# Nanobody replacements against a Ditylenchus dipsaci HTH psq-type domain-containing protein

Target sequence: MSDKIEQNDSDSESNSESQKESQESKSSRKRKAYSIEKKLEAVDYANKYSKSSACKKFGVGRTQIINWVNQEEKLRQEQ

Starting nanobody (VHH): QVQLQESGGGLVQSGGSLRLSCAASRNIHIFDTIGWYRQAPGNQRELVASITDEGSTNYVDSVKGRFTISRDIAENTVYLQMNSLNPEDTAVYYCKGEFETIYGTVDYWGKGTQVTVSS

In silico complex, binder last:
């Protein structure tokens, strides 16, 4: 899987797990969907160390970390 | 709700030193920026020093070389070491934590601690 480039911030926008679970490609406009567990792992890391540290650890942009931290309560309820 | 509480203010002679502390009720890592501000009577509150969650610091020119902002993550505390104080440093010093959200930045302020520098 050397063509895995990076995770992107669009996961929190229009991503629907039911719509795009089938065929991911390396050049697809589709981005990897993050599970609730993965988002919460990143949120827990951000709360323990910092948002900037979480960006580096998870390879995720700052805007995405901000979105997930903002959604923490909702994410924990859906777990 | 996050609470910030300053301590370490007081009366000191010109040329002296003080260390201010800002203790947070929650992990200080949640703040994208923590800063010290001061307000002398009749003046607007002004930035003195700040530190980001990456550890980058910023100082206003009037305190460079004399003041140092630092943090102790284990103690949930941000410090302002103030050396070579002069009467113009007399003010109420406030701690501010900035929390970035998708709707903008939320500011959390402490109640302030008085610093008085006598000549």
């Amino acid at each position: 899987m050397s063509d895995k480039i990076e995770q992107n911030d669009s996961d929190s926008e229009s991503n629907s797990e039911s719509q795009k679970e089938s065929q991911e490609s390396k050049s697809s406009r589709k981005r990897k969907a993050y599970s609730i567990e993965k988002k919460l792992e990143a949120v827990d890391y951000a709360n323990k160390y910092s948002k900037s540290s979480a960006c580096k650890k998870f390879g995720v942009g700052r805007t995405q970390i901000i979105n997930w931290v903002n959604q923490e309560e909702k994410l924990r309820q859906e777990q | 709700q996050v609470q910030l509480q300053e301590s370490g203010g007081g009366l000191v002679q010109s040329g002296g030193s003080l260390r201010l502390s800002c203790a947070a009720s929650r992990n200080i890592h949640i703040f994208d920026t923590i800063g010290w501000y001061r307000q002398a009577p009749g003046n607007q509150r002004e930035l003195v020093a700040s530190i980001t969650d990456e550890g980058s610091t910023n100082y206003v020119d009037s305190v460079k070389g004399r003041f140092t902002i630092s943090r102790d993550i284990a103690e949930n505390t941000v410090y302002l070491q103030m050396n070579s104080l002069n009467p113009e440093d007399t003010a109420v010093y406030y701690c501010k934590g900035e929390f970035e959200t998708i709707y903008g930045t939320v500011d959390y302020w402490g109640k302030g601690t008085q610093v008085t520098v006598s000549s």

The site on the target spans Ala46 to Ser52, helical except for Ser50, plus the helical residues Arg62, Ile66, Asn67 and Asn70. Initially, the binder's CDR1 lies along target Asn47 to Lys51, CDR2 meets Ser50 and Ser52, and CDR3 covers Ile66 and its neighbours. Each loop also offers an acidic side chain to target Arg62.

All structures and outcomes here are computed, and none is confirmed by experiment. Each mutant is compared with the parent sequence, the best design so far. Numbering is sequential along each chain, and residues are the binder's unless assigned to the target.

## Glu54→Asn + Ile102→Pro

Relative to the parent sequence, this pair makes the nanobody a poorer predicted binder. In the parent, Glu54 rests against target Ser52, and Ile102 against target Ile66, Asn67 and Asn70. The mutant cannot be placed reliably, so its contacts offer no explanation.

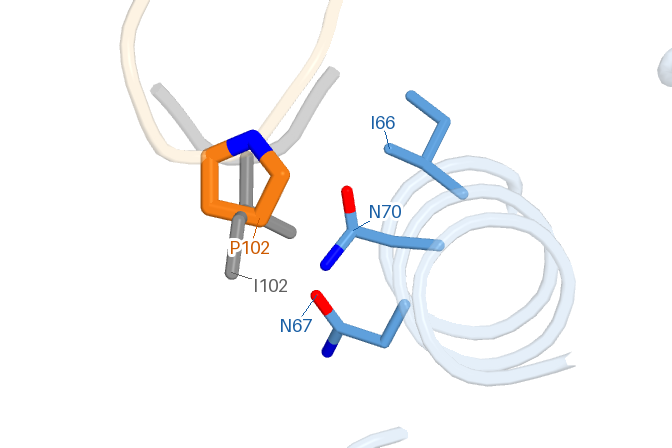
Ile102→Pro overlaid on the parent's pose near target Ile66, Asn67 and Asn70, with the old side chain gray, the new one orange and target residues blue. These views use one predicted model apiece and draw its polar contacts as dashes; only those that persist from model to model count as bonds in the text.

## Glu54→Leu + Ile102→Lys

Calculations indicate that these replacements strongly disfavor complex formation. No dependable binding mode emerges. Leucine would put hydrocarbon beside the polar target Ser52, and lysine a charge beside the hydrophobic target Ile66; either could be costly.

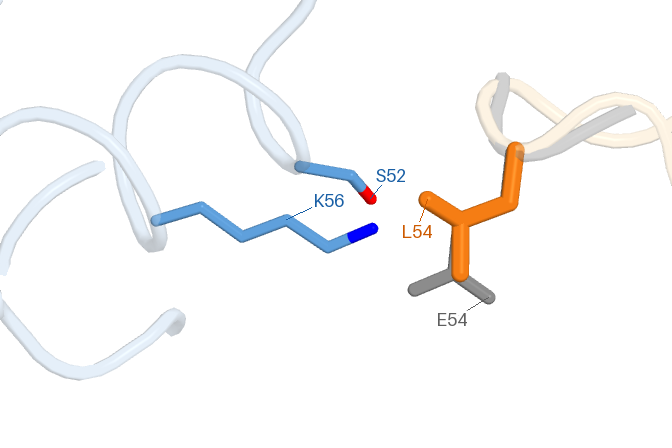
Glu54→Leu overlaid on the parent's pose, with target Ser52 and Lys56.

## Ile30→Tyr + Asp32→Trp

This pair weakens the modelled association. Ile30 only grazes the target, whereas Asp32 forms salt bridges with target Lys51 and Arg62. The mutant's placement is uncertain, but lost charge pairing and added aromatic bulk are plausible causes.

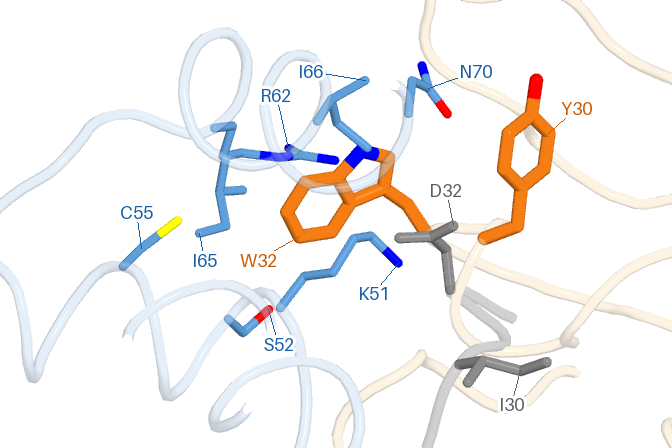
Asp32→Trp + Ile30→Tyr, with target residues including Lys51, Arg62 and Ile66.

## His29→Tyr + Ile30→Trp

With these replacements, the predicted verdict for binding is essentially no change, and the parent stays. His29 lies against target Lys48 and Tyr49 and hydrogen-bonds to their backbone; Tyr29 instead leans on target Tyr49 and Ser50 without those bonds. Trp30 remains as peripheral as isoleucine despite its size, and Ile102 loses its packing against target Asn70.

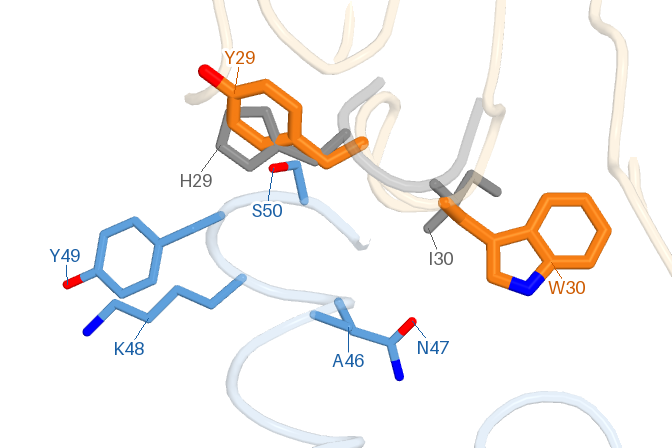
His29→Tyr + Ile30→Trp beside target Ala46 to Ser50.

## His29→Leu + Phe99→Leu

These leucines are expected to make the nanobody a poorer binder than its parent. Leucine cannot supply the side-chain hydrogen bonding of His29, while Phe99 only brushes target Lys51 and Val69 to begin with. Without a trustworthy model of the mutant complex, the cause stays open.

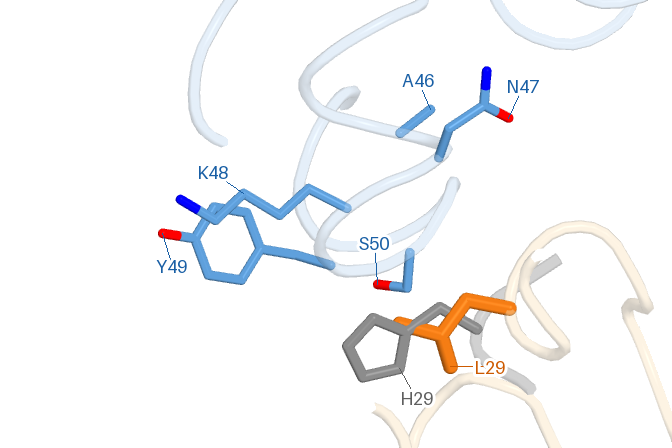
His29→Leu beside target Ala46 to Ser50.

## His29→Ala + Phe99→Asp

Calculations indicate that this pair favors complex formation, and it is carried forward. Ala29 keeps contact with target Tyr49 but gives up histidine's hydrogen bonds. Asp99 turns a marginal contact with target Lys51 into a salt bridge, while Asp53 loses its links to target Arg62 and the Ser52 backbone. The gain could stem from either replacement.

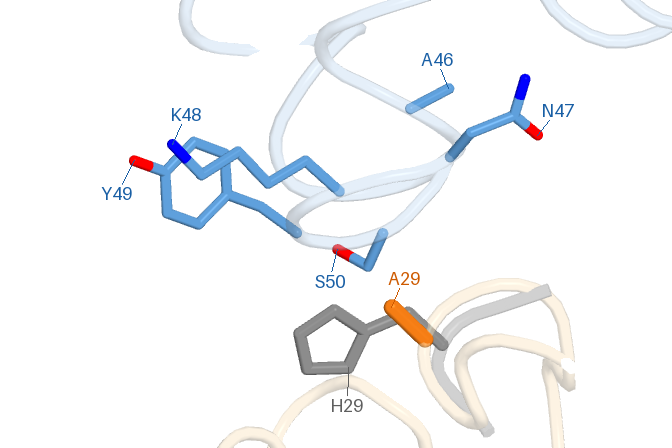
His29→Ala beside target Ala46 to Ser50.

## Asp99→Ser + Asp107→Pro

Relative to the parent sequence, this pair strengthens the predicted association, and both replacements are kept. Ser99 gives up the salt bridge to target Lys51, and position 107 has no lasting target contact before or after.

The benefit may be indirect. Asp53 recovers its links to target Arg62 and the Ser52 backbone, and the Ile30 backbone now hydrogen-bonds to target Lys51 in place of the Glu100 backbone. Meanwhile, Asn27 loses its hydrogen bond to target Asn47, and Ile102 its packing against target Ile66.

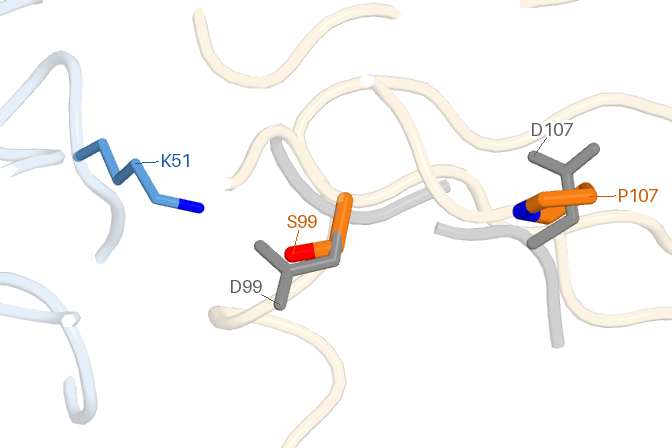
Asp99→Ser + Asp107→Pro, with target Lys51.

## Glu54→Asn + Glu100→Asp + Ile102→Pro

With these replacements, the computed verdict for binding is improvement, and the mutant becomes the parent. Pro102 adds target Ile66 to the Asn67 and Asn70 surface that isoleucine covers. The shorter Asp100 stays against target Ile66 but loses the salt bridge to target Arg62, and Asn54 draws back from target Ser52. Elsewhere, Asp53 gains a hydrogen bond to the target Lys51 backbone, and Ile73 leaves target Tyr49.

Proline's compact ring may suit this helix face. However, Glu54→Asn + Ile102→Pro fares worse in the starting design, so its value apparently depends on Asp100 or the replacements adopted earlier.

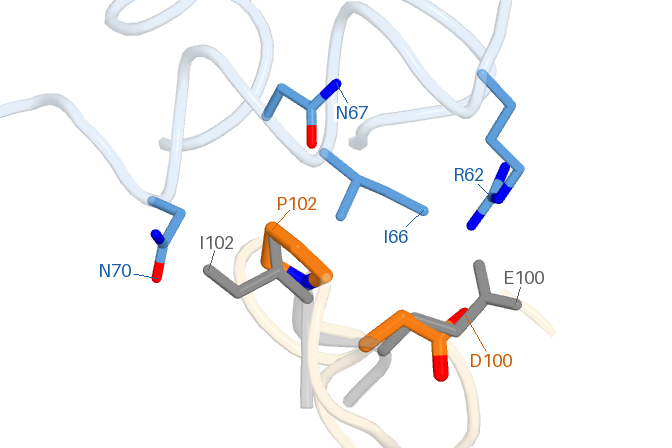
Ile102→Pro + Glu100→Asp, with target Arg62, Ile66, Asn67 and Asn70.

## Asn27→Ser + Asp53→Ser + Asn54→Asp

This set makes the nanobody a poorer predicted binder. Asp53 hydrogen-bonds to target Lys51 and Ser52 and pairs with target Arg62, whereas Ser53 hardly reaches the surface. Asp54 makes no stable contact, so moving the charge along by one residue does not appear to substitute. New links from Ser27 to target Asn47, Ser99 to target Lys51 and Asp100 to target Arg62 do not offset the losses.

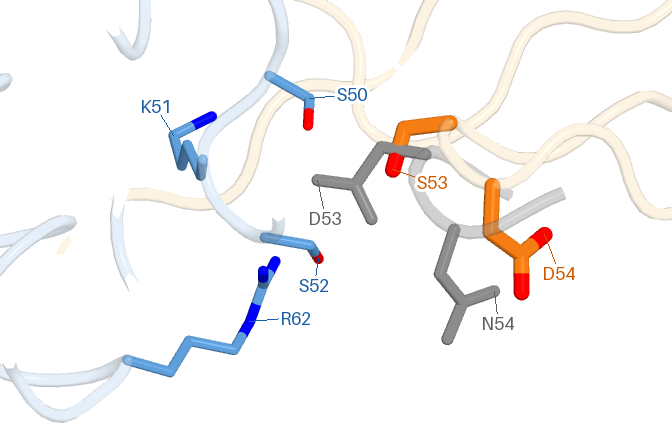
Asp53→Ser + Asn54→Asp, with target Ser50, Lys51, Ser52 and Arg62.

## Ile30→Tyr + Thr101→Met + Pro102→Trp

Calculations indicate that this set strongly disfavors complex formation. Tyr30 preserves the backbone hydrogen bond to target Lys51, and Met101 is as marginal as threonine. Trp102 only skims target Ile66, Asn67 and Asn70, where proline sits closely, suggesting that the large ring fits poorly. Ala29 also loses its packing against target Lys48.

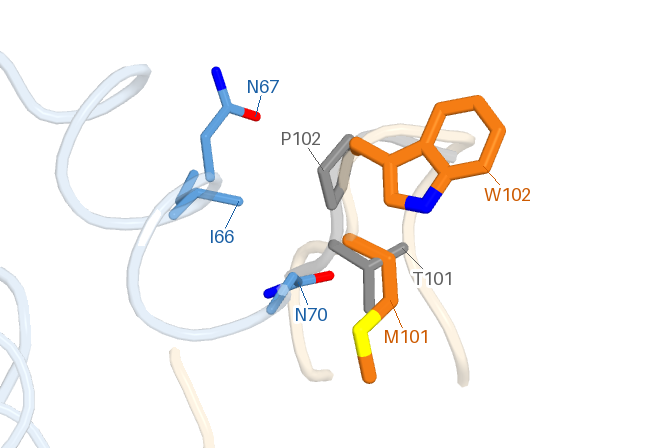
Pro102→Trp + Thr101→Met, with target Ile66, Asn67 and Asn70.

## Ser99→Asp + Thr101→Leu

Relative to the parent sequence, this pair greatly weakens the modelled association. Asp99 restores the salt bridge to target Lys51, Leu101 stays at the fringe, and Asp100 comes away from target Ile66. These contacts hardly explain so large a drop, but they show that an extra salt bridge guarantees no gain.

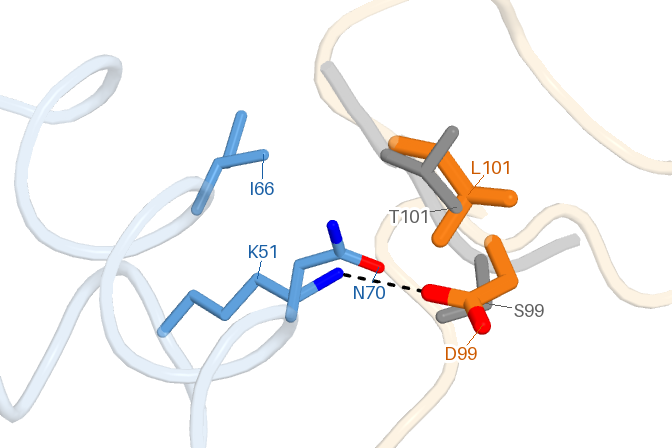
Thr101→Leu + Ser99→Asp, with target Lys51, Ile66 and Asn70.

## Asp32→Gln + Asn54→Leu

With this pair, the predicted verdict for binding is severe impairment, and the complex is poorly defined. Neutral glutamine cannot reproduce the salt bridges from Asp32 to target Lys51 and Arg62. Leucine in place of the lightly touching Asn54, beside polar target Ser52, may add to the cost.

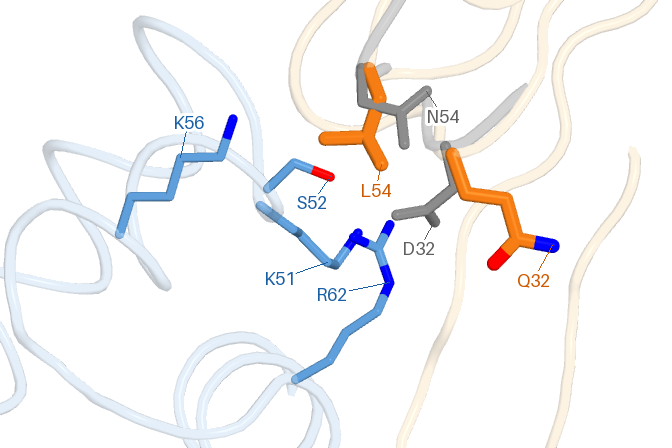
Asp32→Gln + Asn54→Leu overlaid on the parent's pose, with target Lys51, Ser52, Lys56 and Arg62.

## Ile30→Leu + Asp53→Lys

These replacements are expected to make the nanobody a much poorer binder. No reliable arrangement is found. Leucine could in principle keep the backbone bond from position 30 to target Lys51, so suspicion falls more on Lys53, which replaces a hydrogen-bonded carboxylate with a positive charge near target Arg62.

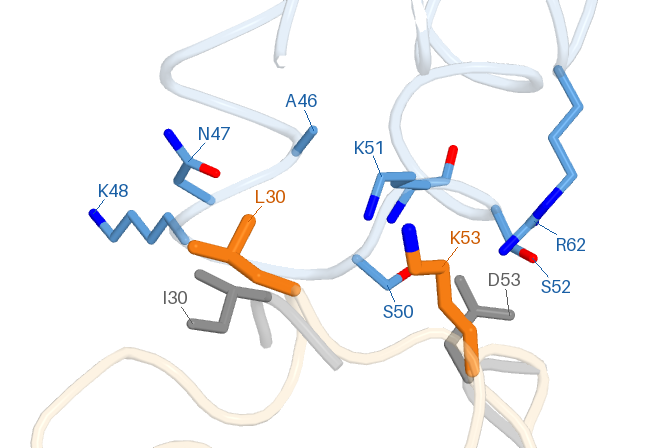
Asp53→Lys + Ile30→Leu overlaid on the parent's pose, with target residues including Lys51, Ser52 and Arg62.

## Arg26→Ser + Ala29→Phe + Ser99→Gln

Calculations indicate that this set heavily disfavors complex formation, and the binder shifts on the target. Whereas Ala29 nestles against target Lys48 and Tyr49, Phe29 bonds through its backbone to target Arg62. Position 99 now brushes target Ser52 instead of Lys51, Asp53 loses its packing against that serine, and position 26 stays off the interface. Added bulk at 29 or 99 may contribute, although Tyr29 is tolerated in an earlier background.

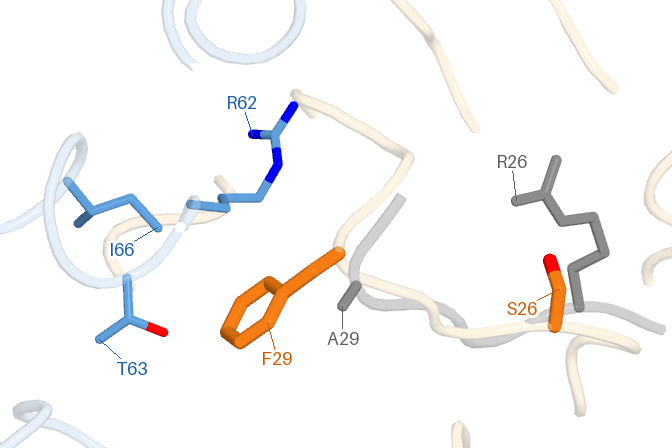
Ala29→Phe + Arg26→Ser, with the parent overlaid on the new pose near target Arg62, Thr63 and Ile66.

## Ile30→Leu + Asp32→Glu + Asp53→Asn

These chemically conservative replacements sharply weaken the predicted association and leave the binding mode unresolved. Leu30 reshapes a residue that bonds through its backbone, Glu32 lengthens the acid facing target Lys51 and Arg62, and Asn53 removes a charge paired with that arginine. Both reach and charge may matter, though the effects cannot be separated.

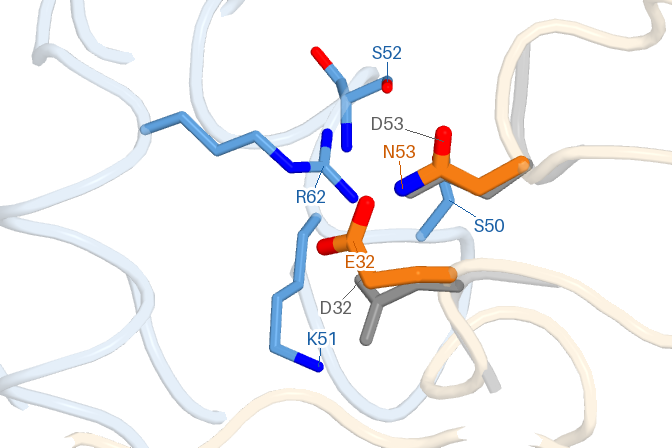
Asp53→Asn + Asp32→Glu overlaid on the parent's pose, with target Ser50, Lys51, Ser52 and Arg62.

## Asn54→Ile + Pro102→Tyr

With this pair, the computed verdict for binding is major impairment. Tyr102 retains target Asn67 and Asn70, but neither it nor Asp100 rests on target Ile66 any longer. Position 54 still only grazes target Ser52, while Asp53 loses part of its hold on target Lys51 and Ser52. These losses seem to outweigh new links from Ser99 to target Lys51 and Asp100 to target Arg62.

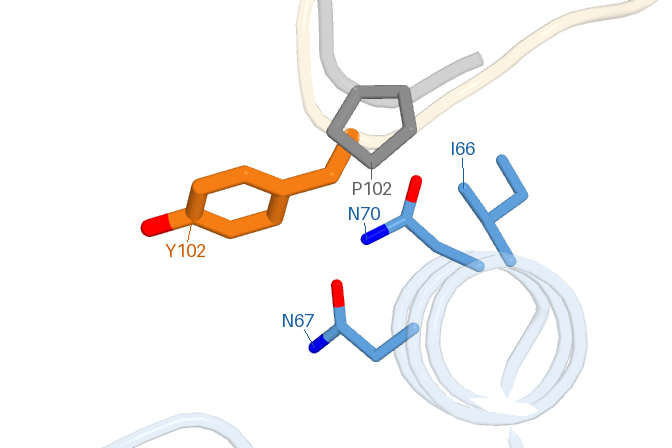
Pro102→Tyr, with target Ile66, Asn67 and Asn70.

## Asp100→Asn + Pro102→Lys

Relative to the parent sequence, this pair makes the nanobody a far poorer predicted binder. Both original residues lie against target Ile66, and the mutant has no convincing placement. Removing an acid and adding a base probably suits the neighbourhood of target Arg62 badly.

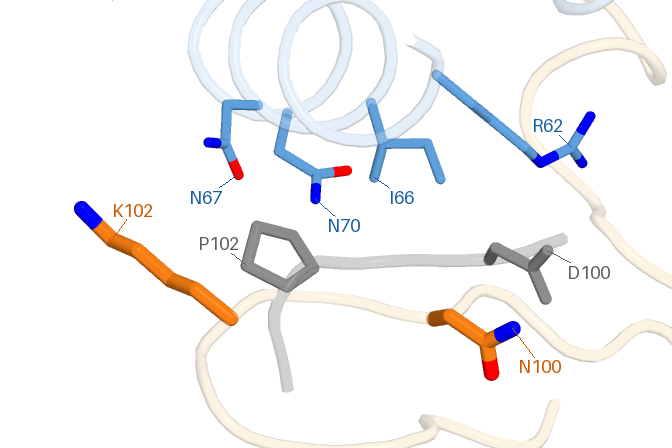
Pro102→Lys + Asp100→Asn, with target Arg62, Ile66, Asn67 and Asn70.

## Pro102→Gly + Tyr103→Leu

Calculations indicate that these replacements strongly disfavor complex formation. Gly102 keeps only faint contact with target Ile66 and Asn70, and Leu103 loses tyrosine's light touch on the latter. Ala29 and Asp32 also lose packing, although Asn27 and Thr101 gain hydrogen bonds. Glycine removes proline's contact surface and may loosen the loop.

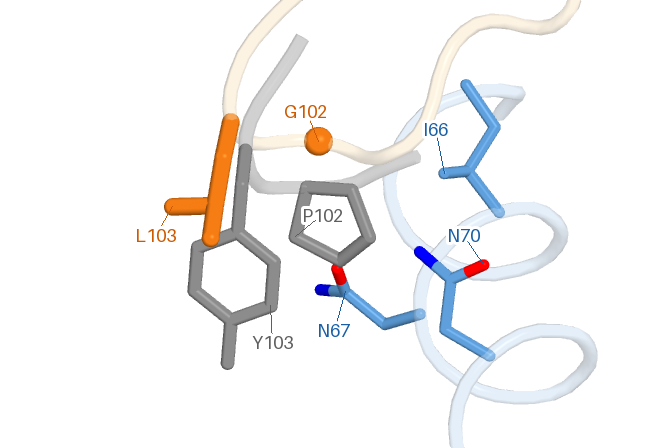
Pro102→Gly + Tyr103→Leu, with target Ile66, Asn67 and Asn70.

## The resulting design and what the target wants

The best design carries His29→Ala + Glu54→Asn + Phe99→Ser + Glu100→Asp + Ile102→Pro + Asp107→Pro. It is predicted to bind far better than the starting nanobody, with a confidently modelled interface.

Final sequence: QVQLQESGGGLVQSGGSLRLSCAASRNIAIFDTIGWYRQAPGNQRELVASITDNGSTNYVDSVKGRFTISRDIAENTVYLQMNSLNPEDTAVYYCKGESDTPYGTVPYWGKGTQVTVSS

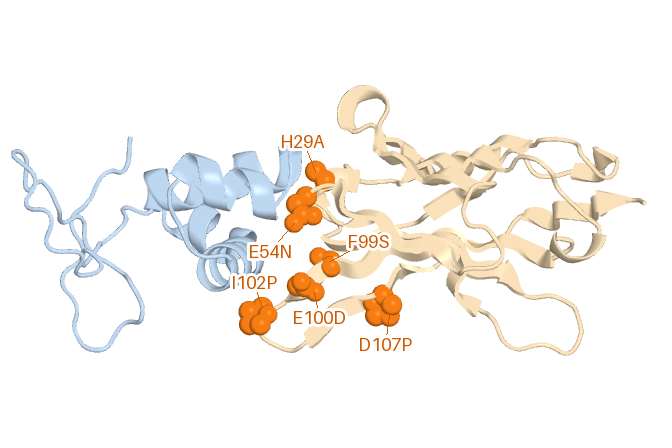
The whole final complex, with the target pale blue, the binder pale orange and side chains that differ from the start as orange spheres.

The predictions favor short acidic side chains at binder positions 32 and 53: Asp32 pairs with target Lys51 and Arg62, while Asp53 grips target Ser50 to Ser52 and shares that arginine. They also favor compact packing, with Ala29 against target Lys48 and Tyr49, Asp100 against target Ile66, and Pro102 across target Ile66, Asn67 and Asn70. Ile30 contributes through its backbone, and small polar residues at 54 and 99 border the interface.

Every mutant combines replacements, so preferences at single positions remain inferences. With that limit, the predictions argue against replacing Asp32 or Asp53, adding lysine near this basic site, placing larger hydrophobic residues at 54 or 101, and exchanging Pro102 for an aromatic residue or glycine.